# Minibinder variants against a mycobacterial DUF732 protein

The target was a DUF732 domain-containing protein from Mycobacterium.

Target sequence: MSAGIGHGKALSPSALIATSLTGLVWLAPTAHADPDPISVGAYLHTLNVLHVPYDNPGRIVDIGNNVCQQARGGTDFDTIYPTVASNGYASAQAGQIMGAAVGTFCPDMEVAFDRWTNS

Starting binder sequence: MKKYKDFSAEEKARVQRHLKGAPKLYERFANGQREVNGSGDLGISKEEFVELIQEYFMETFEITQEQLEDLLA

Predicted complex (target, then binder):
């Protein structure tokens, strides 16, 4: 086994410095659309309790985020439902995912969701 | 990793929101399922669901029973 990193003496002259404002600022963070980690944990655990399967936590989180983004954009929940189900979820699971996303990621949409489910 | 004792006030408030909101979260799961599937039966009771959420937060963030009681007060 080699002795680890010899010491990759960094001769990275200035490539990173030259990427400040002139090109695509890959890291120009903007949106705060991402749910906070505490809410992500609540969302994923809730799905686990309900036995909703997912093979990729990041993907099921994205699905939940998309529910919230669509709802905030004014999309009817009847229209949002098939976008969730098209990921391979049965109708019960898709309804659960929608409720989970609204209840953990976007509480501002809870009134609209409750109205939908009472219609 | 980060534990409840090291959370900011904002993070503690977020934990409280989820814990206090768990009964309504259960209702939203059931109602969402009923709307698209015709049945709101989740296979567990609201009381059991709320307990499971509380256990998750206590275990994950090392929340003590006393702290939980304060959060729910």
């Amino acid at each position: 086994m080699s002795a680890g990193i010899g010491h990759g003496k960094a001769l990275s002259p200035s490539a990173l410095i030259a990427t400040s404002l002139t090109g695509l600022v890959w890291l120009a963070p903007t949106a705060h659309a991402d749910p906070d980690p505490i809410s992500v944990g609540a969302y994923l655990h809730t799905l686990n309790v309900l036995h909703v399967p997912y093979d990729n936590p990041g993907r099921i989180v994205d699905i939940g985020n998309n529910v919230c983004q669509q709802a905030r954009g004014g999309t009817d929940f009847d229209t949002i439902y098939p976008t969730v189900a098209s990921n391979g979820y049965a109708s019960a699971q898709a309804g659960q995912i929608m409720g989970a996303a609204v209840g953990t990621f976007c509480p501002d949409m809870e009134v609209a969701f409750d109205r939908w489910t009472n219609s | 990793m980060k534990k409840y004792k090291d959370f900011s006030a904002e993070e503690k408030a977020r934990v409280q929101r989820h814990l206090k909101g768990a009964p309504k979260l259960y209702e939203r799961f059931a109602n969402g399922q009923r709307e698209v599937n015709g049945s709101g039966d989740l296979g567990i009771s609201k009381e059991e669901f709320v307990e499971l959420i509380q256990e998750y937060f206590m275990e994950t963030f090392e929340i003590t029973q006393e702290q939980l009681e304060d959060l729910l007060a």

All structures and binding outcomes described here came from computation, and none was measured in an experiment.

## The target helix from I38 to T46

The first round made the binder mutation H18->N. In the binder's first helix, H18 had formed a hydrogen bond with target S39 and rested against S39, A42 and T104. The variant ranked far lower than the starting design, which remained the current lead. N18 only grazed target I38 and A42. Asparagine can form hydrogen bonds, but it was probably too small to span the surface that the histidine ring had covered.

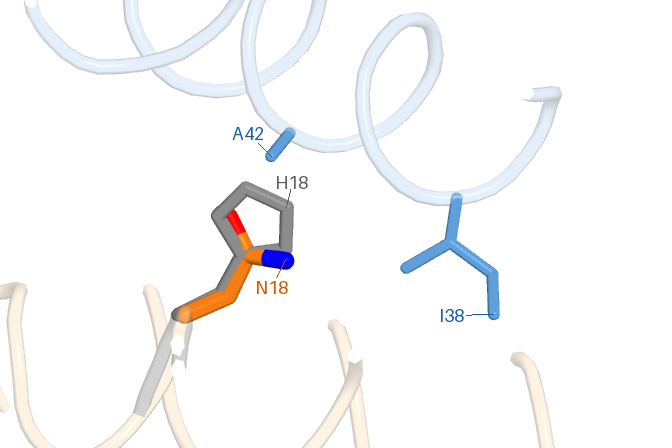
H18->N near target I38 and A42, with the old binder laid onto the new pose, the old side chain in gray, the new one in orange and target residues in blue. These views use one predicted model apiece and draw its polar contacts as dashes; a bond that most other predictions lack is treated as absent in the text.

In the binder's second helix, F57->H replaced a phenyl ring that lay against target A42. The ranking hardly moved, and the mutation was not kept. H57 made only faint contact with A42. Elsewhere, binder H18 lost its hydrogen bond to target S39, while binder K24 gained a salt bridge to target D114. A flat ring of similar size may have been an adequate substitute, with the gains and losses around it roughly cancelling.

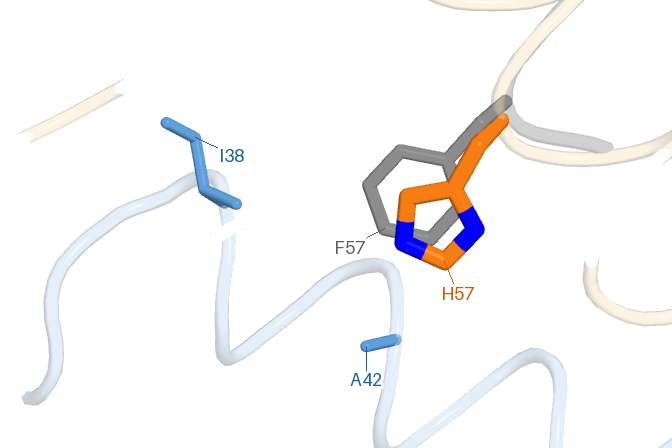
F57->H beside target I38 and A42.

Next came Y56->V. This binder tyrosine had touched target G41 and H45 and made a hydrogen bond to the G41 backbone. The modelled interface deteriorated. V56 still met H45 but no longer reached G41, and binder L52 lost its backbone hydrogen bond to H45, although binder T60 gained a hydrogen bond to that residue. Giving up the tyrosine's polar group may have contributed to the decline.

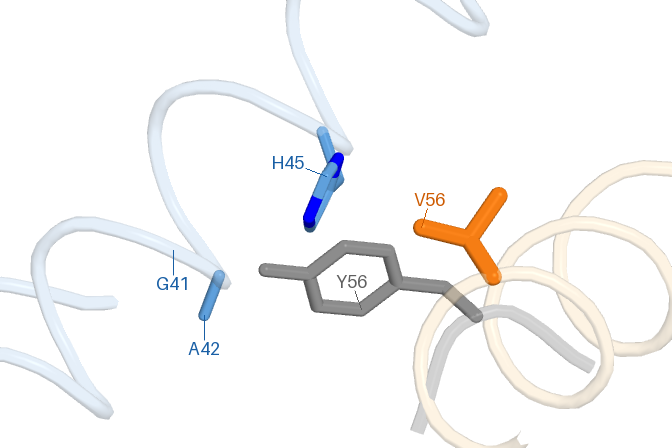
Y56->V with target G41, A42 and H45.

The mutation H18->T returned to the binder histidine that bonded to target S39 and leaned on A42 and T104. It was predicted to diminish binding greatly. T18 kept only a marginal contact with A42. Like asparagine, threonine is polar but smaller than histidine, which suggested that a hydrogen-bonding group was of little use here without the reach and shape to place it.

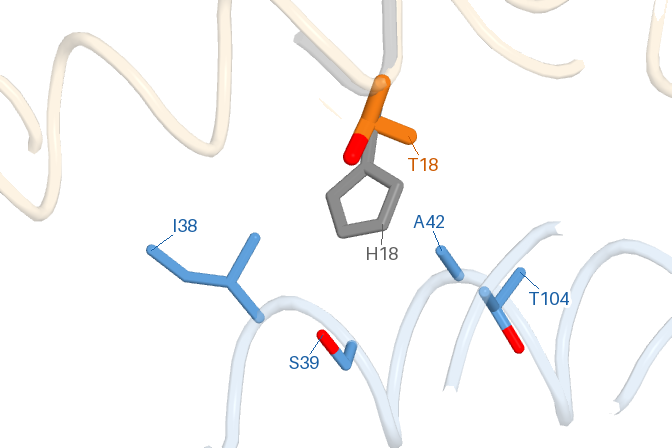
H18->T among target I38, S39, A42 and T104.

With F57->P, proline took the place of the binder ring that covered target A42. This design was far inferior by the score. P57 had no lasting contact with the target, and binder H18 came away from target S39. Proline lacks the backbone amide hydrogen that a helix uses, so it may have distorted the second helix as well as removing a contact.

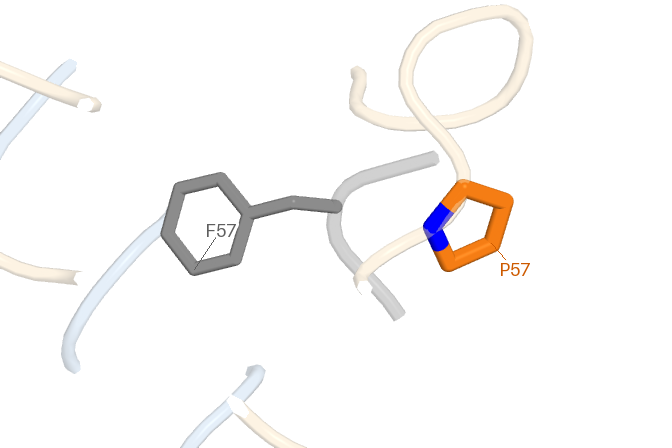
F57->P with the old binder laid onto the new pose and no target residue near enough to draw.

The following round tried F57->W at the same binder position opposite target A42. It ranked lower than the current lead. W57 touched both I38 and A42 on the target, while binder L25 lost contact with target T104. The larger ring may have nudged the neighboring helix out of position, a reminder that extra contact at one residue need not help the whole interface.

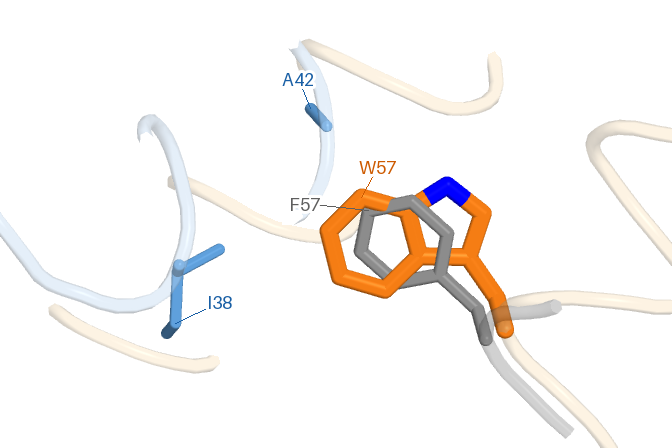
F57->W next to target I38 and A42.

Earlier in the binder's second helix, F49->R changed a residue that sat against target T46. The modelled interface deteriorated sharply. R49 found no stable partner. Binder Y26 now touched T46, and binder L42 lost contact with target Q96. A flexible, charged side chain was probably a poor replacement for a nonpolar ring, since taking a charge out of water is costly unless something pairs with it.

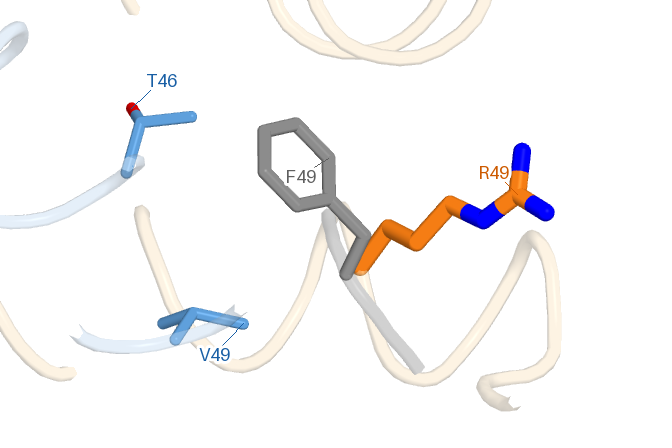
F49->R near target T46 and V49.

The mutation R14->K exchanged one positive residue for another in the binder's first helix. R14 had lain along target D36 and I38 and formed a salt bridge with D36. Predicted binding was essentially unchanged, and arginine stayed. K14 reproduced those contacts, including the salt bridge, so a positive charge on a long side chain appeared to be enough.

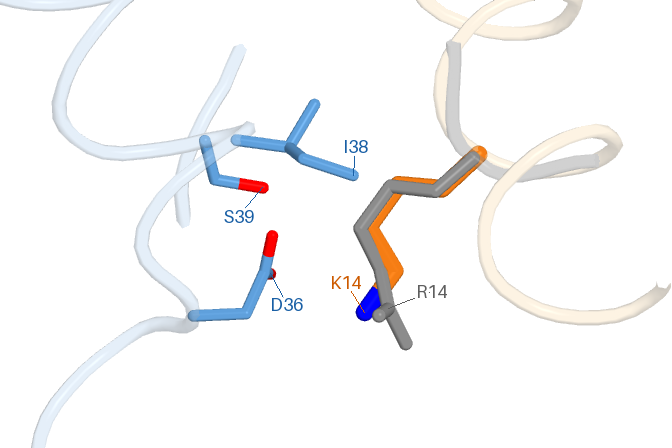
R14->K with target D36, I38 and S39.

One position along, V15->W altered a binder valine in contact with target I38. The variant ranked far lower, leaving the starting design as the current lead. The binder could not be placed on the target with confidence, so there were no reliable new contacts to interpret. One plausible explanation was that tryptophan was too bulky for the space beside I38.

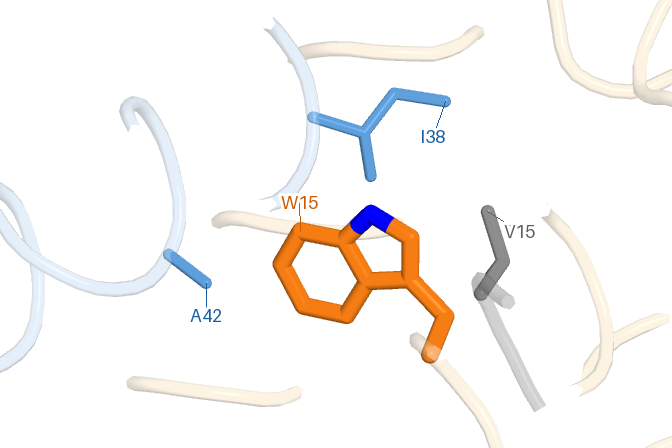
V15->W near target I38 and A42.

## The target surface from G99 to D114

In the binder's first helix, R28->L replaced an arginine that touched target E110 and F113 and formed salt bridges with E110 and D114. The mutation was predicted to boost binding greatly, and this variant became the current lead. L28 kept contact with E110 and F113 and also settled against target G99 and V102. Binder K24 took over the salt bridge to D114, although binder N37 lost a hydrogen bond to target S91.

The likely reason was that V102 and F113 offered a nonpolar patch that leucine fitted better than arginine did. Salt bridges near solvent often contribute less than their appearance suggests, because both partners already interact well with water.

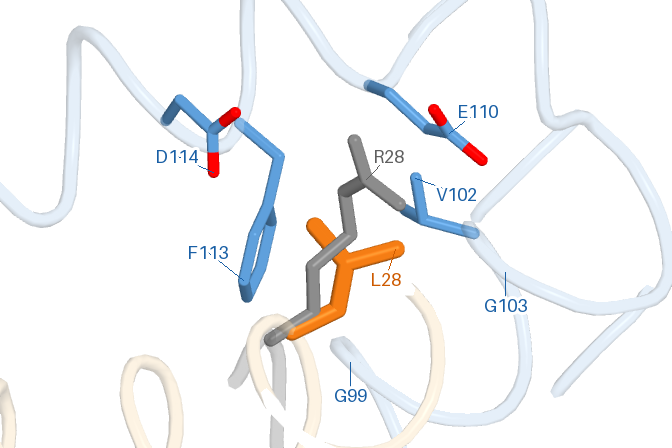
R28->L among target G99, V102, G103, E110, F113 and D114.

## The target stretch from I38 to H51

On the design carrying L28, the next round made F57->I. Binder F57 now lay against both I38 and A42 of the target. By the score, the result was far inferior to the current lead. I57 held no persistent target contact. Isoleucine is hydrophobic, yet it fared badly where the more polar histidine had been tolerated. Together with the proline and tryptophan results, this pointed to a preference for a flat ring of moderate size.

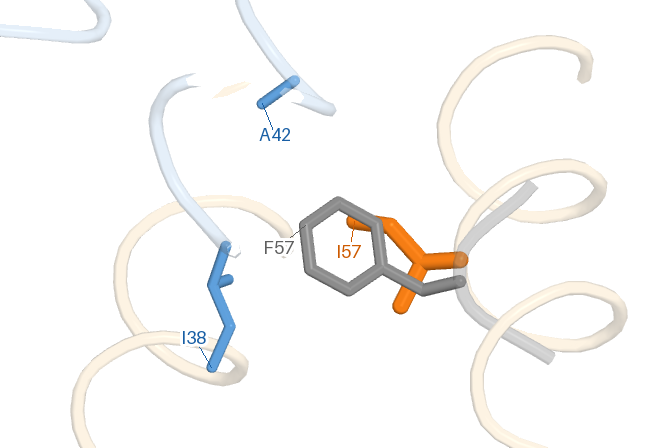
F57->I beside target I38 and A42.

In the loop between the binder's helices, L42->W enlarged a residue that touched target L50. The design ranked about level with the current lead and was not carried forward. W42 retained the L50 contact and added a backbone hydrogen bond with target H51. However, binder L28 lost target V102, and binder F29 lost target T46 and A100. Gains around the loop may have been offset by a looser fit along the first helix.

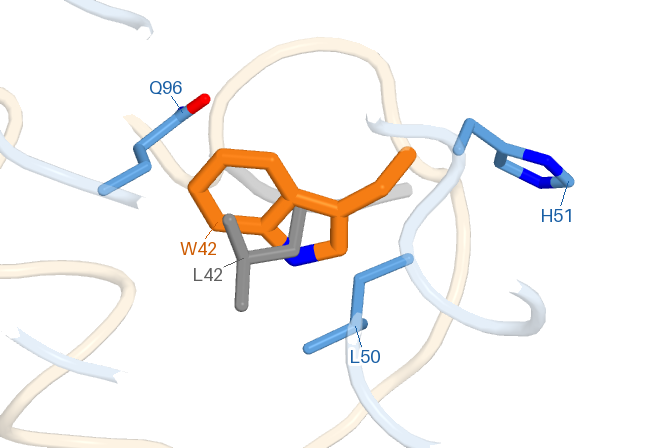
L42->W near target L50, H51 and Q96, with the old binder laid onto the new pose.

The mutation Y56->F removed only the hydroxyl from binder Y56, which in the current lead rested on target G41 and H45. It was predicted to diminish binding. F56 touched the same residues, so the contacts did not explain the drop. The hydroxyl may have mattered, although its earlier hydrogen bond to G41 was not seen in the current lead.

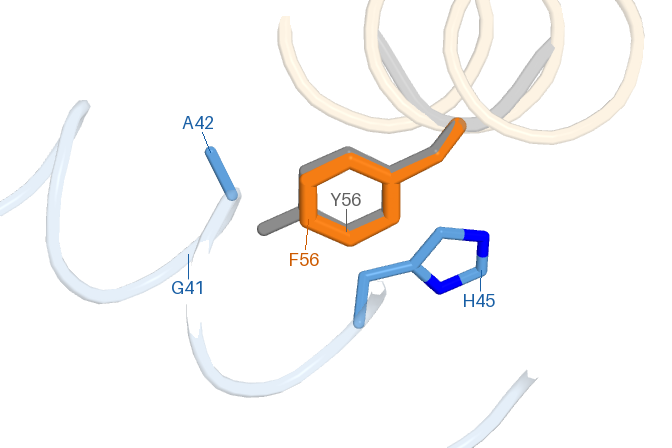
Y56->F with target G41, A42 and H45.

## The target's C-terminal end

The mutation E35->K reversed a charge near the end of the binder's first helix. E35 had touched target W116 and T117 while sitting close to another negative residue, target D78. The modelled interface improved, and the design with both L28 and K35 became the current lead. K35 kept the W116 and T117 contacts and formed hydrogen bonds to the backbone of target W116 and S119, as well as to the S119 side chain. Lysine probably helped both by relieving repulsion from D78 and by donating hydrogen bonds, which a charged glutamate cannot do. This round could not separate the two effects.

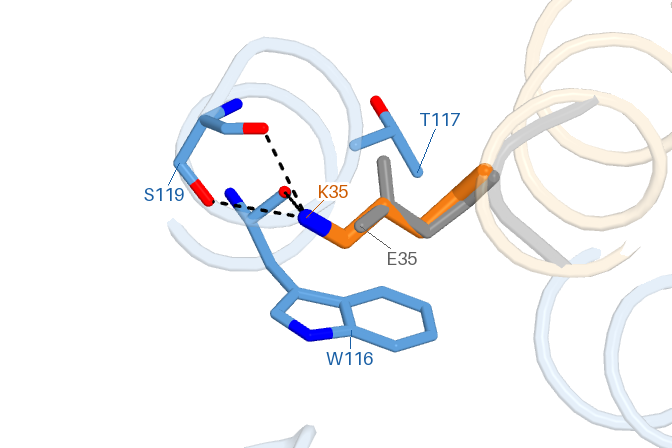
E35->K beside target W116, T117 and S119.

## The target face opposite the binder's second helix

The next mutation, F61->Y, added a hydroxyl to a binder ring that only brushed target I38. The score did not meaningfully distinguish the variant from the current lead, so F61 was retained. Y61 remained at the fringe of target P37 and I38, and binder R17 gained a hydrogen bond to target S39. The position was probably too peripheral for so small a change to matter.

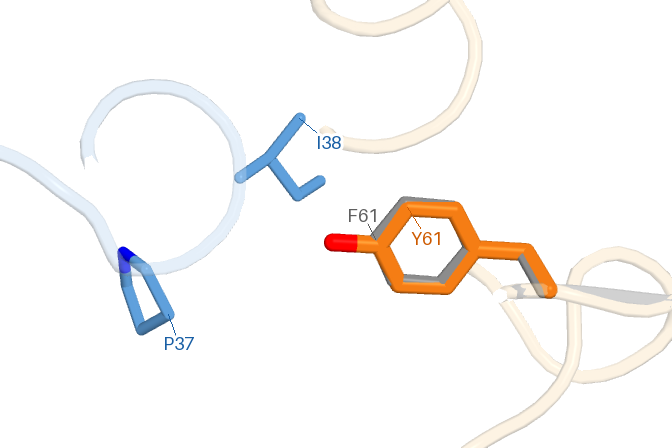
F61->Y near target P37 and I38.

With I53->L, an isomer replaced a binder residue that had only glancing contact with target H45 and T46. Predicted binding held steady, and the current lead stood. L53 made firmer contact with H45, but the added surface was apparently too modest to affect the ranking.

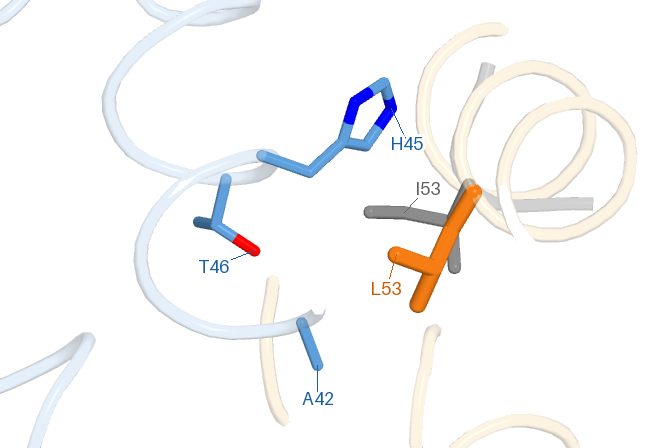
I53->L with target A42, H45 and T46.

The mutation Y56->S put a small polar residue in place of the binder ring lying on target G41 and H45. It ranked about the same as the current lead and was not adopted. S56 touched only H45, while binder N37 regained its hydrogen bond to target S91 and contacts shifted around binder L25 and F29. A large side chain therefore seemed dispensable here. Serine shares a hydroxyl with tyrosine, unlike valine and phenylalanine, but it showed no hydrogen bond to the target, so a preference for polarity remained tentative.

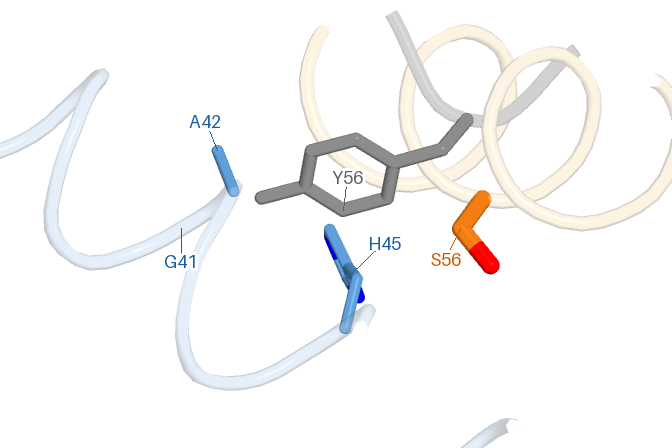
Y56->S beside target G41, A42 and H45.

In another round, I53->Y placed an aromatic ring where the binder's isoleucine had skimmed target H45 and T46. The modelled interface neither improved nor deteriorated appreciably, and isoleucine stayed. Y53 lay against target A42 and H45, but binder V36 lost target W116 and binder L52 lost target V49. The position seemed to accept different shapes, with the local gain here perhaps balanced by losses elsewhere.

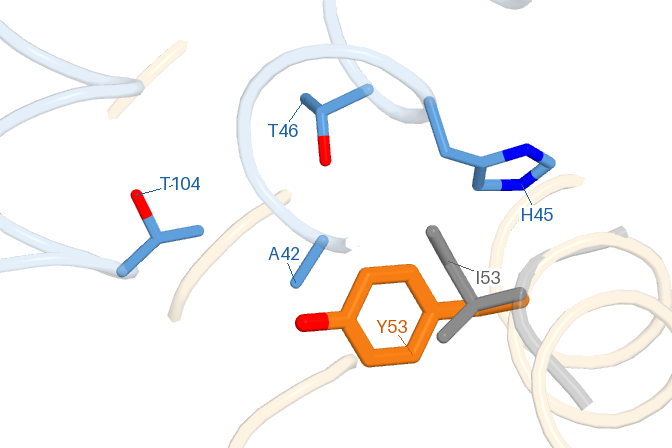
I53->Y among target A42, H45, T46 and T104.

## The whole interface

The best design overall carried R28->L and E35->K. It ranked far higher than the starting design, and its interface was predicted with confidence.

Final binder sequence: MKKYKDFSAEEKARVQRHLKGAPKLYELFANGQRKVNGSGDLGISKEEFVELIQEYFMETFEITQEQLEDLLA

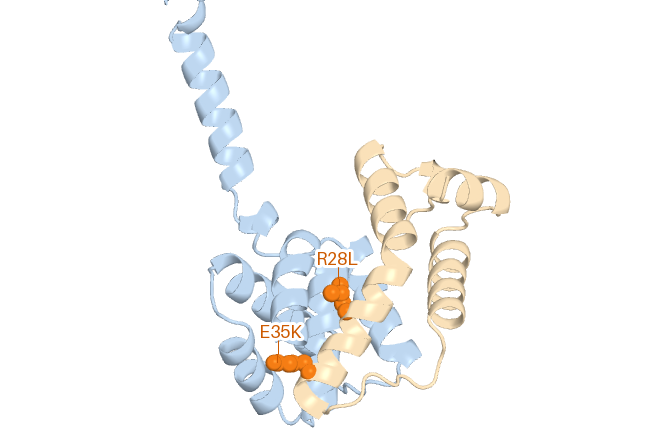
The final complex, with the target in pale blue, the binder in pale orange and the side chains that differ from the start as orange spheres.

Along the binder's first helix, the predictions favored a nonpolar leucine at position 28, against target V102 and F113, and a positive hydrogen-bond donor at position 35, facing the target's C-terminal end. They also favored histidine at 18, spanning target S39, A42 and T104, and a compact valine at 15 beside target I38. Either arginine or lysine served at 14, opposite target D36. Binder L25 and F29 made broad contacts in the model, but their importance was not tested by mutation.

Along the binder's second helix, the predictions favored phenylalanine at 49, against target T46 and L50, and a medium-sized flat ring at 57, near target I38 and A42. Tyrosine or serine suited position 56, where valine and phenylalanine ranked lower. Binder positions 53 and 61, like 42 in the loop, tolerated the replacements tried without benefiting from them.

The choices to avoid in the binder, by these predictions, were short polar residues at 18, tryptophan at 15, arginine at 28 or 49, a negative charge at 35, and proline, isoleucine or tryptophan at 57.